Scientist: A glutamate sits among the alanines of a helix in our target, a carrier domain-containing protein from Actinomycetes. How does the starting nanobody meet it?

Target sequence: MGMSITDRIILVLTELNVPTATVAPDTTFEAMEIDSLLLEELALRLQKSFGIAIEPGELVPEQTVAEAAAVLAAKGVTVA

Starting nanobody: EVQLVESGGGLVQPGGSLRLSCAASGFTFDPLAIIGWVRRAPGKGEELVARLIPINGFTSYADSVKGRFTISADISKNTAYLQMNSLRVEDTAVYYCARRNVLRPSRQLDFDYWGQGTLVTVSS

The predicted pose of the binder on its target:
């Protein structure tokens, strides 16, 4: 699978019923109108999907999808 | 002590090019950096013109500079660059480089380290 971390994040957002047709790596979560509850759910899904811990405050509405992907990469997430 | 030092500013005619450099000292290269170039034109607020996230290679640009400016970094030299092509009078500003750690997410203009700035003047 050649899917990037950014693509995996967008896939999870689609699974959470967030409209993603216009989402790009530089789109912020707040531009997607994601509230704090949905962002927490995204974090939980990403922790399970990648087997990592995401600490409070590491995902915030002001960051972009690409920034969130960078947080995951910093925690050792790789994609093959 | 961590320092960011910009260079490469100066006077250039419209349509010209400049390359700004931002050398970091006082620490080794931080692969977890978010690198930004921010400008402040006379009488204007701050504008984030370019960002680079080296760990995943993503870049973003303000609409006002897309297609004309390119951000890059040379890890071995601990230096970031802003290539500015097709310069316009409206690009006249003091340009600052800035850095933040990716694990401290925040607003797009919120950086931990800032350079002193380098003046770019675009004039006939």
């Amino acid at each position: 699978m050649g899917m990037s971390i950014t693509d995996r994040i967008i896939l999870v957002l689609t699974e959470l019923n967030v409209p993603t047709a216009t989402v790009a790596p530089d789109t912020t979560f707040e531009a997607m109108e994601i509230d704090s509850l949905l962002l927490e759910e995204l974090a939980l899904r990403l922790q399970k999907s990648f087997g990592i811990a995401i600490e409070p405050g590491e995902l915030v509405p002001e960051q972009t999808v690409a920034e969130a992907a960078a947080v995951l990469a910093a925690k050792g997430v790789t994609v093959a | 002590e961590v320092q960011l030092v910009e260079s490469g500013g100066g006077l250039v005619q419209p349509g010209g090019s400049l390359r700004l450099s931002c050398a970091a000292s006082g620490f080794t290269f931080d692969p977890l950096a978010i690198i930004g170039w921010v400008r402040r034109a006379p009488g204007k607020g701050e504008e984030l013109v370019a960002r680079l996230i080296p760990i995943n290679g993503f870049t973003s640009y303000a609409d006002s500079v897309k297609g004309r400016f390119t951000i890059s970094a040379d890890i071995s030299k601990n230096t970031a660059y802003l290539q500015m092509n097709s310069l316009r009078v409206e690009d006249t500003a003091v340009y600052y480089c800035a850095r933040r750690n990716v694990l401290r997410p925040s607003r797009q203009l919120d950086f931990d380290y800032w350079g002193q700035g380098t003046l770019v003047t675009v004039s006939s």

Colleague: Every structure and binding outcome here is computed rather than measured. Numbering runs sequentially along each chain, and that glutamate is target E67. Binder R51 and R100 form salt bridges with it, Q108 hydrogen-bonds to it, and I34 and I53 lie against it. Elsewhere, CDR2 covers the helix alanines and CDR3 reaches the preceding target loop.

Scientist: Would L103F+P105N+Q108T count as affinity-maturing?

Colleague: No, it sharply erodes predicted affinity. In the parent sequence, our best so far, CDR3's L103 touches target V71 and A74, P105 meets target E58 and V60, and Q108 hydrogen-bonds to target E67 and the E62 backbone. The variant cannot be placed reliably, so no single substitution takes the blame.

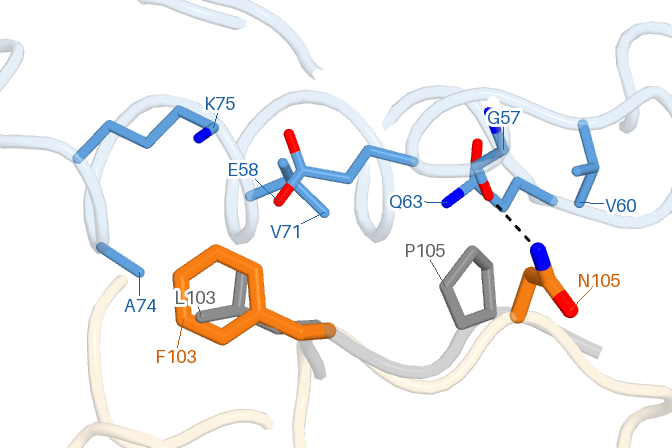
L103F+P105N, with old side chains gray, new ones orange, and target residues including E58, V60, V71 and A74 blue. Dashes in these pictures mark polar contacts in a single prediction; the text counts only contacts that most of the models share.

Scientist: What verdict would you give L52I+F58Y?

Colleague: Unfavourable; predicted binding goes far down. In CDR2, L52 has no stable target contact, while F58 rests on target T6, P25 and A66. Both changes look conservative, yet no dependable complex emerges to explain the loss.

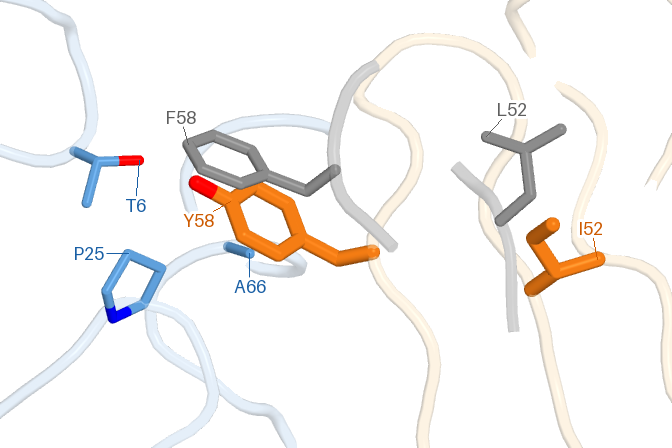
L52I+F58Y with target T6, P25 and A66.

Scientist: Does N56W+F58Y still hold onto the target as well as before?

Colleague: No, it is predicted to hold on far less well. Binder N56 hydrogen-bonds to the target's A66 backbone. Tryptophan may be too bulky there, but the variant's placement is uncertain and F58Y changes alongside it.

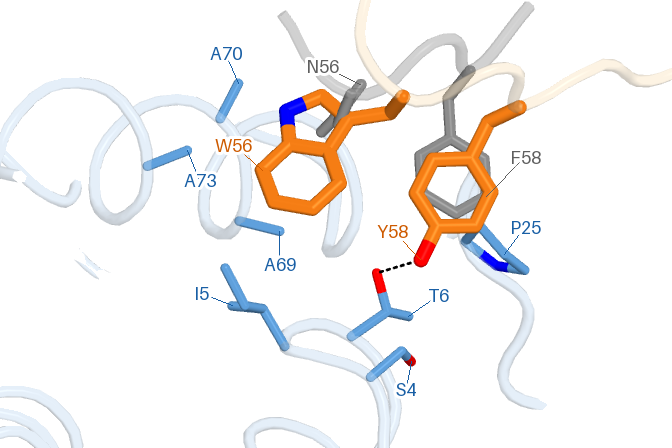
N56W+F58Y with target P25, A69, A70 and A73.

Scientist: Up, down or flat for N56L+G57S+F58Y?

Colleague: Up, in the prediction, and this becomes the parent sequence. L56 trades the backbone hydrogen bond for nonpolar contact with target A69 and A70. Y58 stays against target P25 and A66 and adds a hydrogen bond to D26. S57 has no lasting contact, while binder V102 gains target V71. So tyrosine can suit position 58, apparently depending on its neighbours.

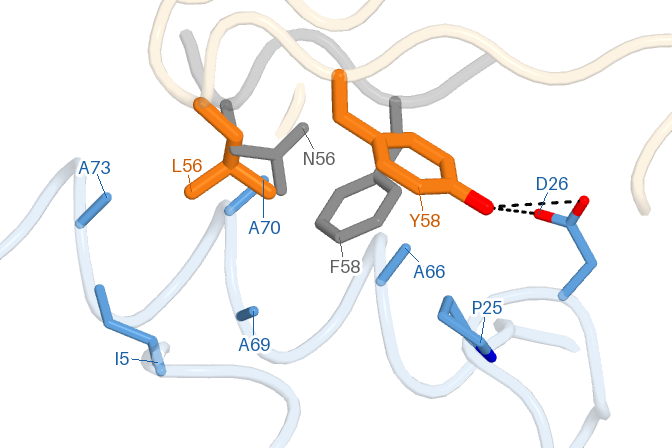
N56L+F58Y with target P25, D26, A69 and A70.

Scientist: Does I55M+V102I+P105Y+S106Q mature affinity?

Colleague: No, computed affinity falls steeply. In the parent sequence, I55 covers target A70, A73 and A74, V102 meets A70 and V71, and P105 and S106 lie by the target loop around V60. Longer side chains may crowd these surfaces, though there is no trustworthy complex to confirm it.

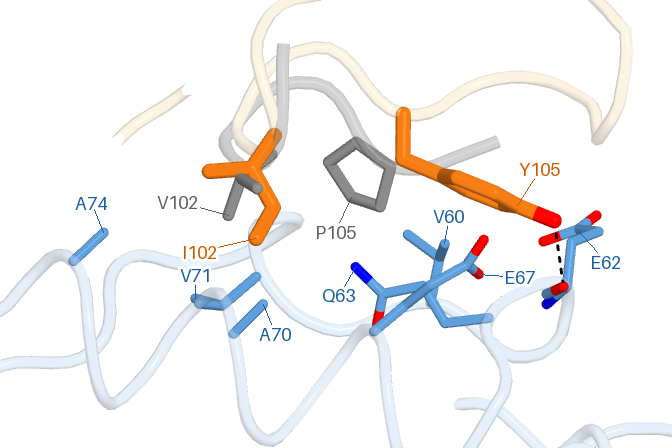
V102I+P105Y with target V60, Q63, A70 and V71.

Scientist: Your verdict on I53Y+I55M+V102A+P105I?

Colleague: Strongly unfavourable for predicted binding. Binder I53 fits against target A66 and E67, where a tyrosine ring might lack room, and V102A trims a side chain that touches the helix. I55 and P105 are replaced again too. With the binding arrangement unresolved, the cause stays open.

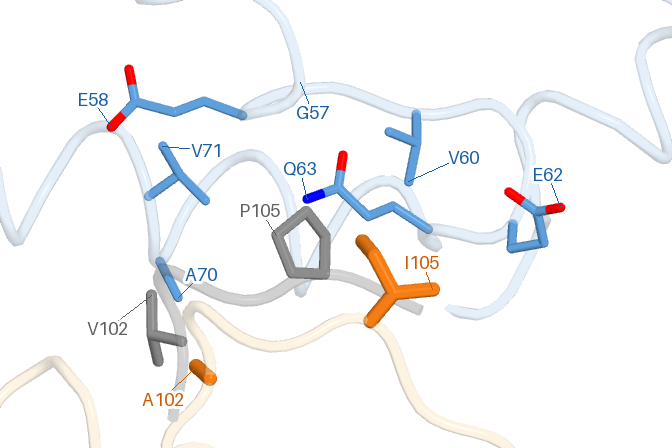
V102A+P105I with target E58, V60, A70 and V71.

Scientist: Does L56N+Y58F+Q108I+L109D hold on as well?

Colleague: No, its modelled hold is much weaker. N56 recovers its bond to the target A66 backbone, but F58 lacks the hydroxyl for target D26. I108 only grazes target T64, without glutamine's hydrogen bonds, and D109 makes no stable contact. Binder V102 and L103 also lose target V71.

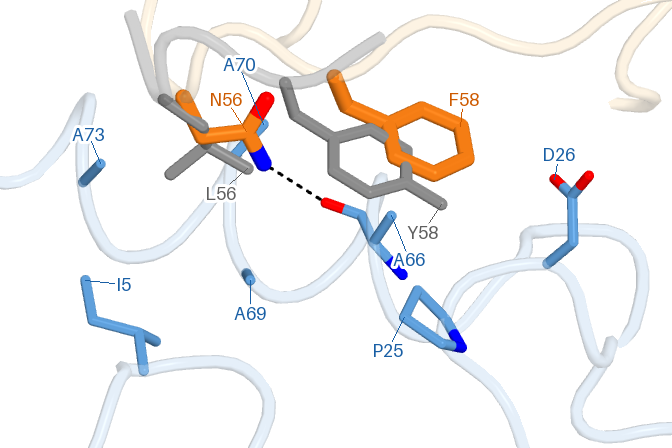
L56N+Y58F with target P25, D26, A66 and A70.

Scientist: Does A33S+Q108P send binding up, down or leave it flat?

Colleague: Up, as computed, so both substitutions carry forward. P108 gives up the hydrogen bonds to target E62 and E67 and settles against T28. Binder R51 swaps its E67 salt bridge for a hydrogen bond to target T64, while binder S106 gains a backbone hydrogen bond to E67. Proline may stiffen CDR3 in a useful shape, although S33 in CDR1 could contribute without touching the target.

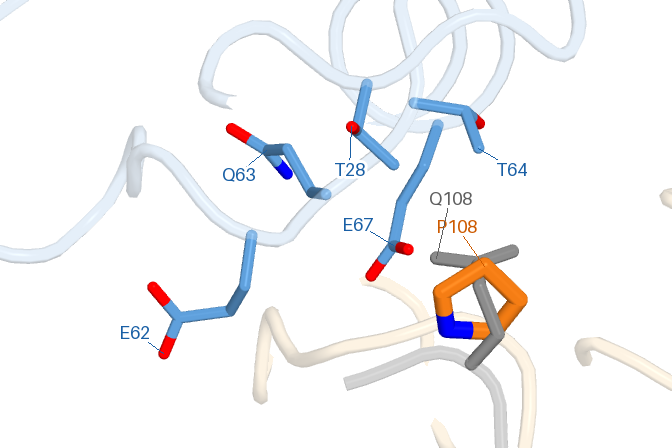
Q108P with target T28, E62, T64 and E67.

Scientist: Would you call L56W+L103V+R107L affinity-maturing?

Colleague: No, expected affinity drops heavily, and no convincing complex forms. Tryptophan again may overfill the space at target A69 and A70, and R107L removes a positive charge beside target E62. L103 only brushes target A74 beforehand. The trial cannot separate these effects.

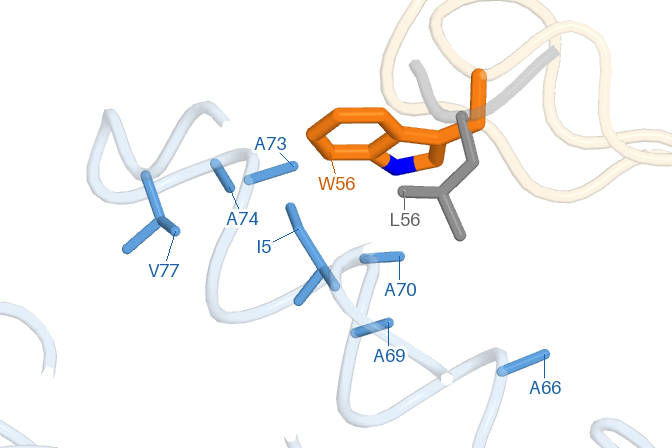
L56W overlaid on the parent's pose, with target A66, A69, A70 and A73.

Scientist: How would you judge L52I+N101S?

Colleague: Unfavourable; modelled binding goes down. Neither position contacts the target consistently, before or after. Binder S106 loses its backbone bond to target E67 while R51 regains its salt bridge there, suggesting an indirect shift in the loops.

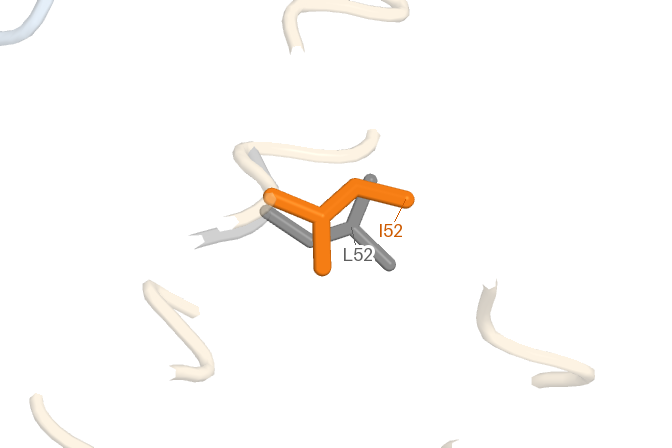
L52I, with no target residue near enough to draw.

Scientist: Does Y58F+S106M keep its hold?

Colleague: No, the predicted hold is far weaker. F58 still lies on target P25 and A66 but cannot hydrogen-bond to D26. M106 merely skims target E62, Q63 and E67, without the backbone bond. Either polar loss could matter.

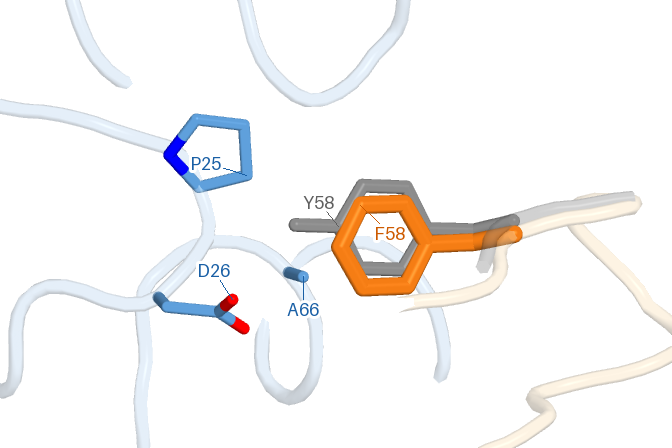
Y58F with target P25, D26 and A66.

Scientist: Which way does L56M+R107K+P108V move binding?

Colleague: Far down, by prediction. M56 keeps target A69 and A70, and K107 keeps target E62, but V108 sits only loosely near target T28, and binder S106 loses its bond to E67. That points toward the missing proline without isolating it.

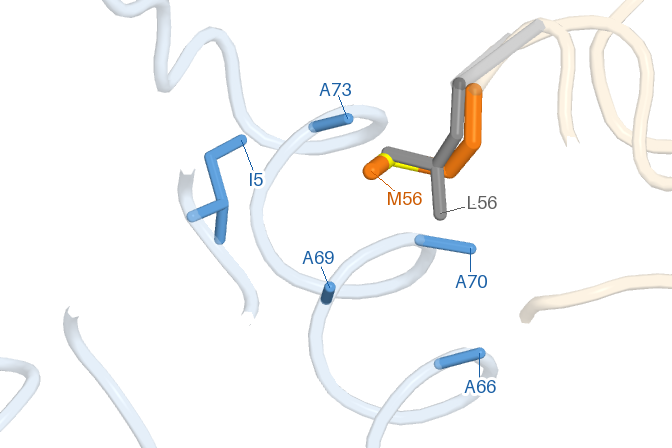
L56M with target A66, A69, A70 and A73.

Scientist: Is L32M+Y58N an affinity-maturing change?

Colleague: No, it greatly erodes computed affinity. In CDR1, M32 preserves leucine's contact with target A74. N58 hardly reaches target A66 and loses both P25 and the D26 hydrogen bond, so removing the tyrosine seems the likelier cause.

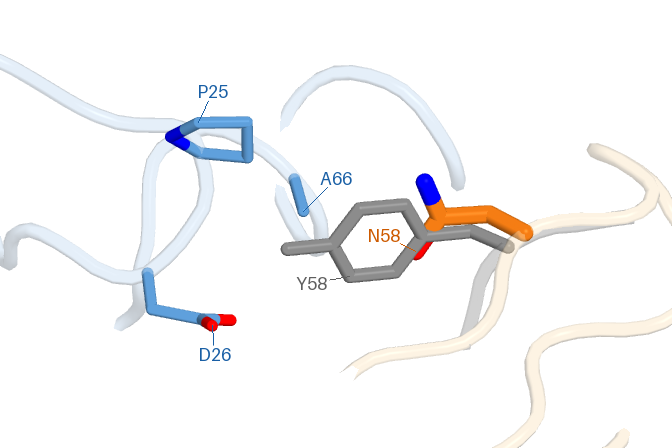
Y58N with target P25, D26 and A66.

Scientist: What is the verdict on I34H+S106D?

Colleague: Very unfavourable; predicted binding falls a long way. Binder I34 and S106 both engage target E67. Aspartate could be repelled by target E62 and E67, and histidine may fit poorly where isoleucine sits, but the variant's position is too uncertain to tell.

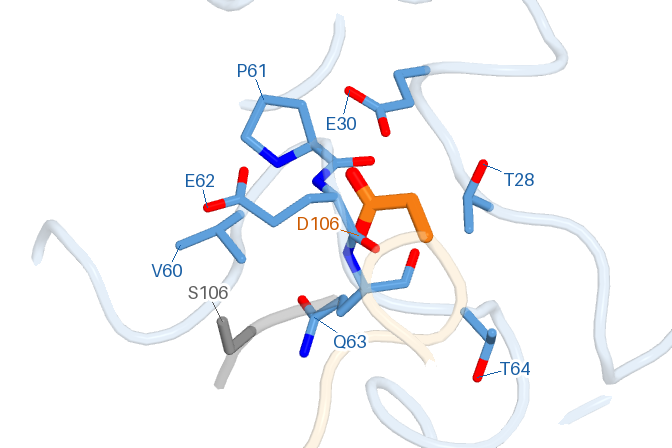
S106D overlaid on the parent's pose, with target V60, E62, Q63 and T64.

Scientist: Does L56N+Y58F+P108I+L109D hold on as well as the parent sequence?

Colleague: No, it is expected to hold far less well. N56 again bonds to the target A66 backbone, but I108 loses target T28. Target D26 loses its hydrogen bonds from binder Y58 and S60 and its salt bridge with binder R51. The return of R51 to target E67 apparently cannot compensate.

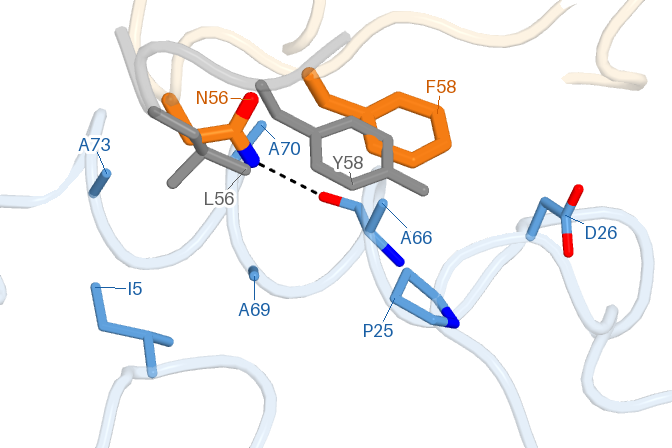
L56N+Y58F with target D26, A66, A69 and A70.

Scientist: Up, down or flat for L32V+P54V+N101S+L109D?

Colleague: Up, as modelled, making this the parent sequence. V32 eases away from target A74, and the other three have no stable target contact. Binder R51 bridges to target E67 instead of D26, and P108 adds target T64, while binder S60 and S106 lose their hydrogen bonds. The contacts don't clearly explain the gain; loop shape may be involved.

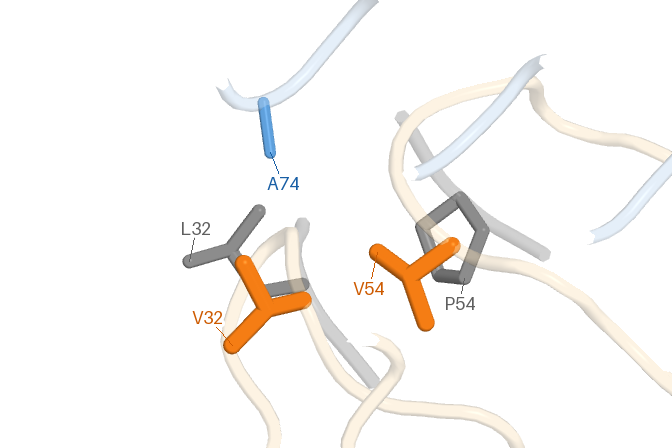
L32V+P54V with target A74.

Scientist: Would I53M+P108R mature affinity?

Colleague: No, predicted affinity is much lower. Yet M53 keeps target A66 and adds E67, while R108 keeps target T64 and forms a salt bridge with D26. Losing proline's rigidity and its contact with target T28 may outweigh those additions, as might methionine's flexibility.

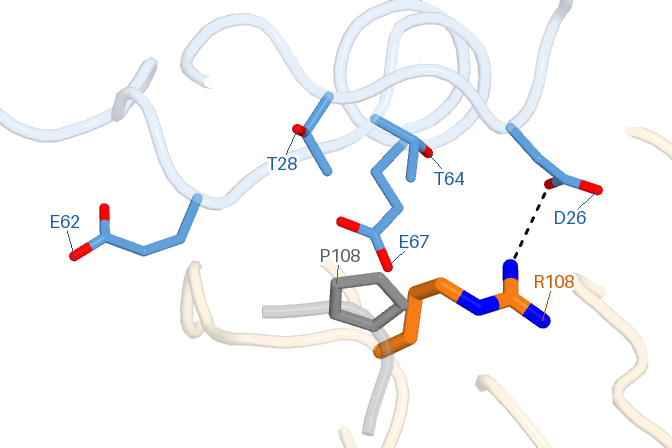
P108R with target D26, T28 and T64.

Scientist: What verdict does V32P+S57G+S101N+S106G get?

Colleague: Unfavourable; computed binding declines. P32 loses a faint touch on target A74, positions 57 and 101 remain without stable contacts, and G106 grazes the same residues as serine. Binder L103 even gains target V71 and A74, so contacts offer little explanation. The glycines may loosen the loops.

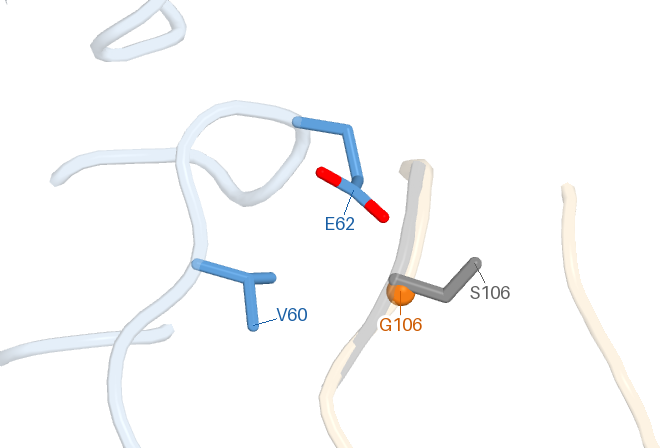
S106G with target V60 and E62.

Scientist: Which design is best overall?

Colleague: The one carrying L32V+A33S+P54V+N56L+G57S+F58Y+N101S+Q108P+L109D. It is predicted to bind far better than the start, with a confidently modelled interface.

Its sequence: EVQLVESGGGLVQPGGSLRLSCAASGFTFDPVSIIGWVRRAPGKGEELVARLIVILSYTSYADSVKGRFTISADISKNTAYLQMNSLRVEDTAVYYCARRSVLRPSRPDDFDYWGQGTLVTVSS

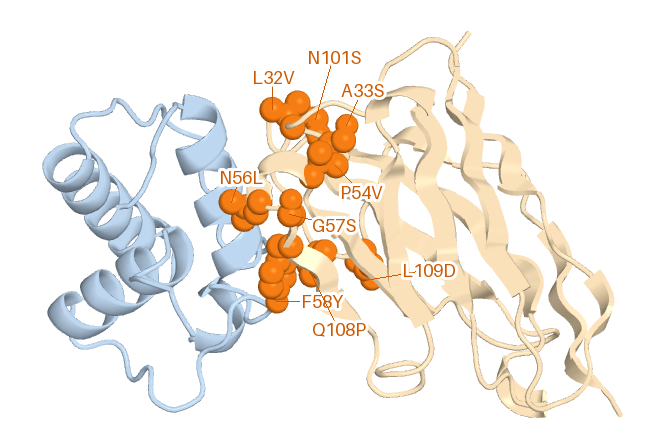
The final complex, target pale blue and binder pale orange, with side chains that differ from the start as orange spheres.

Scientist: So what does this target want from a binder?

Colleague: The predictions favour medium-sized aliphatic side chains over the target's helix alanines, supplied by binder I53, I55, L56 and V102. Target E67 is met by binder I34 and the positive charges of R51 and R100, although neither arginine is ever varied. At binder position 58 they favour tyrosine, with a ring for target P25 and A66 and a hydroxyl for D26. In CDR3 they favour P105 against target E58 and V60, R107 beside target E62, and P108 against target T28 and T64.

They disfavour variants with tryptophan at binder position 56, loss of the established Y58 or P108, replacement of I55 or P105, or a long or acidic side chain at 106. Because substitutions always come in groups, each preference is an inference, and an extra contact or salt bridge is no guarantee of better predicted binding.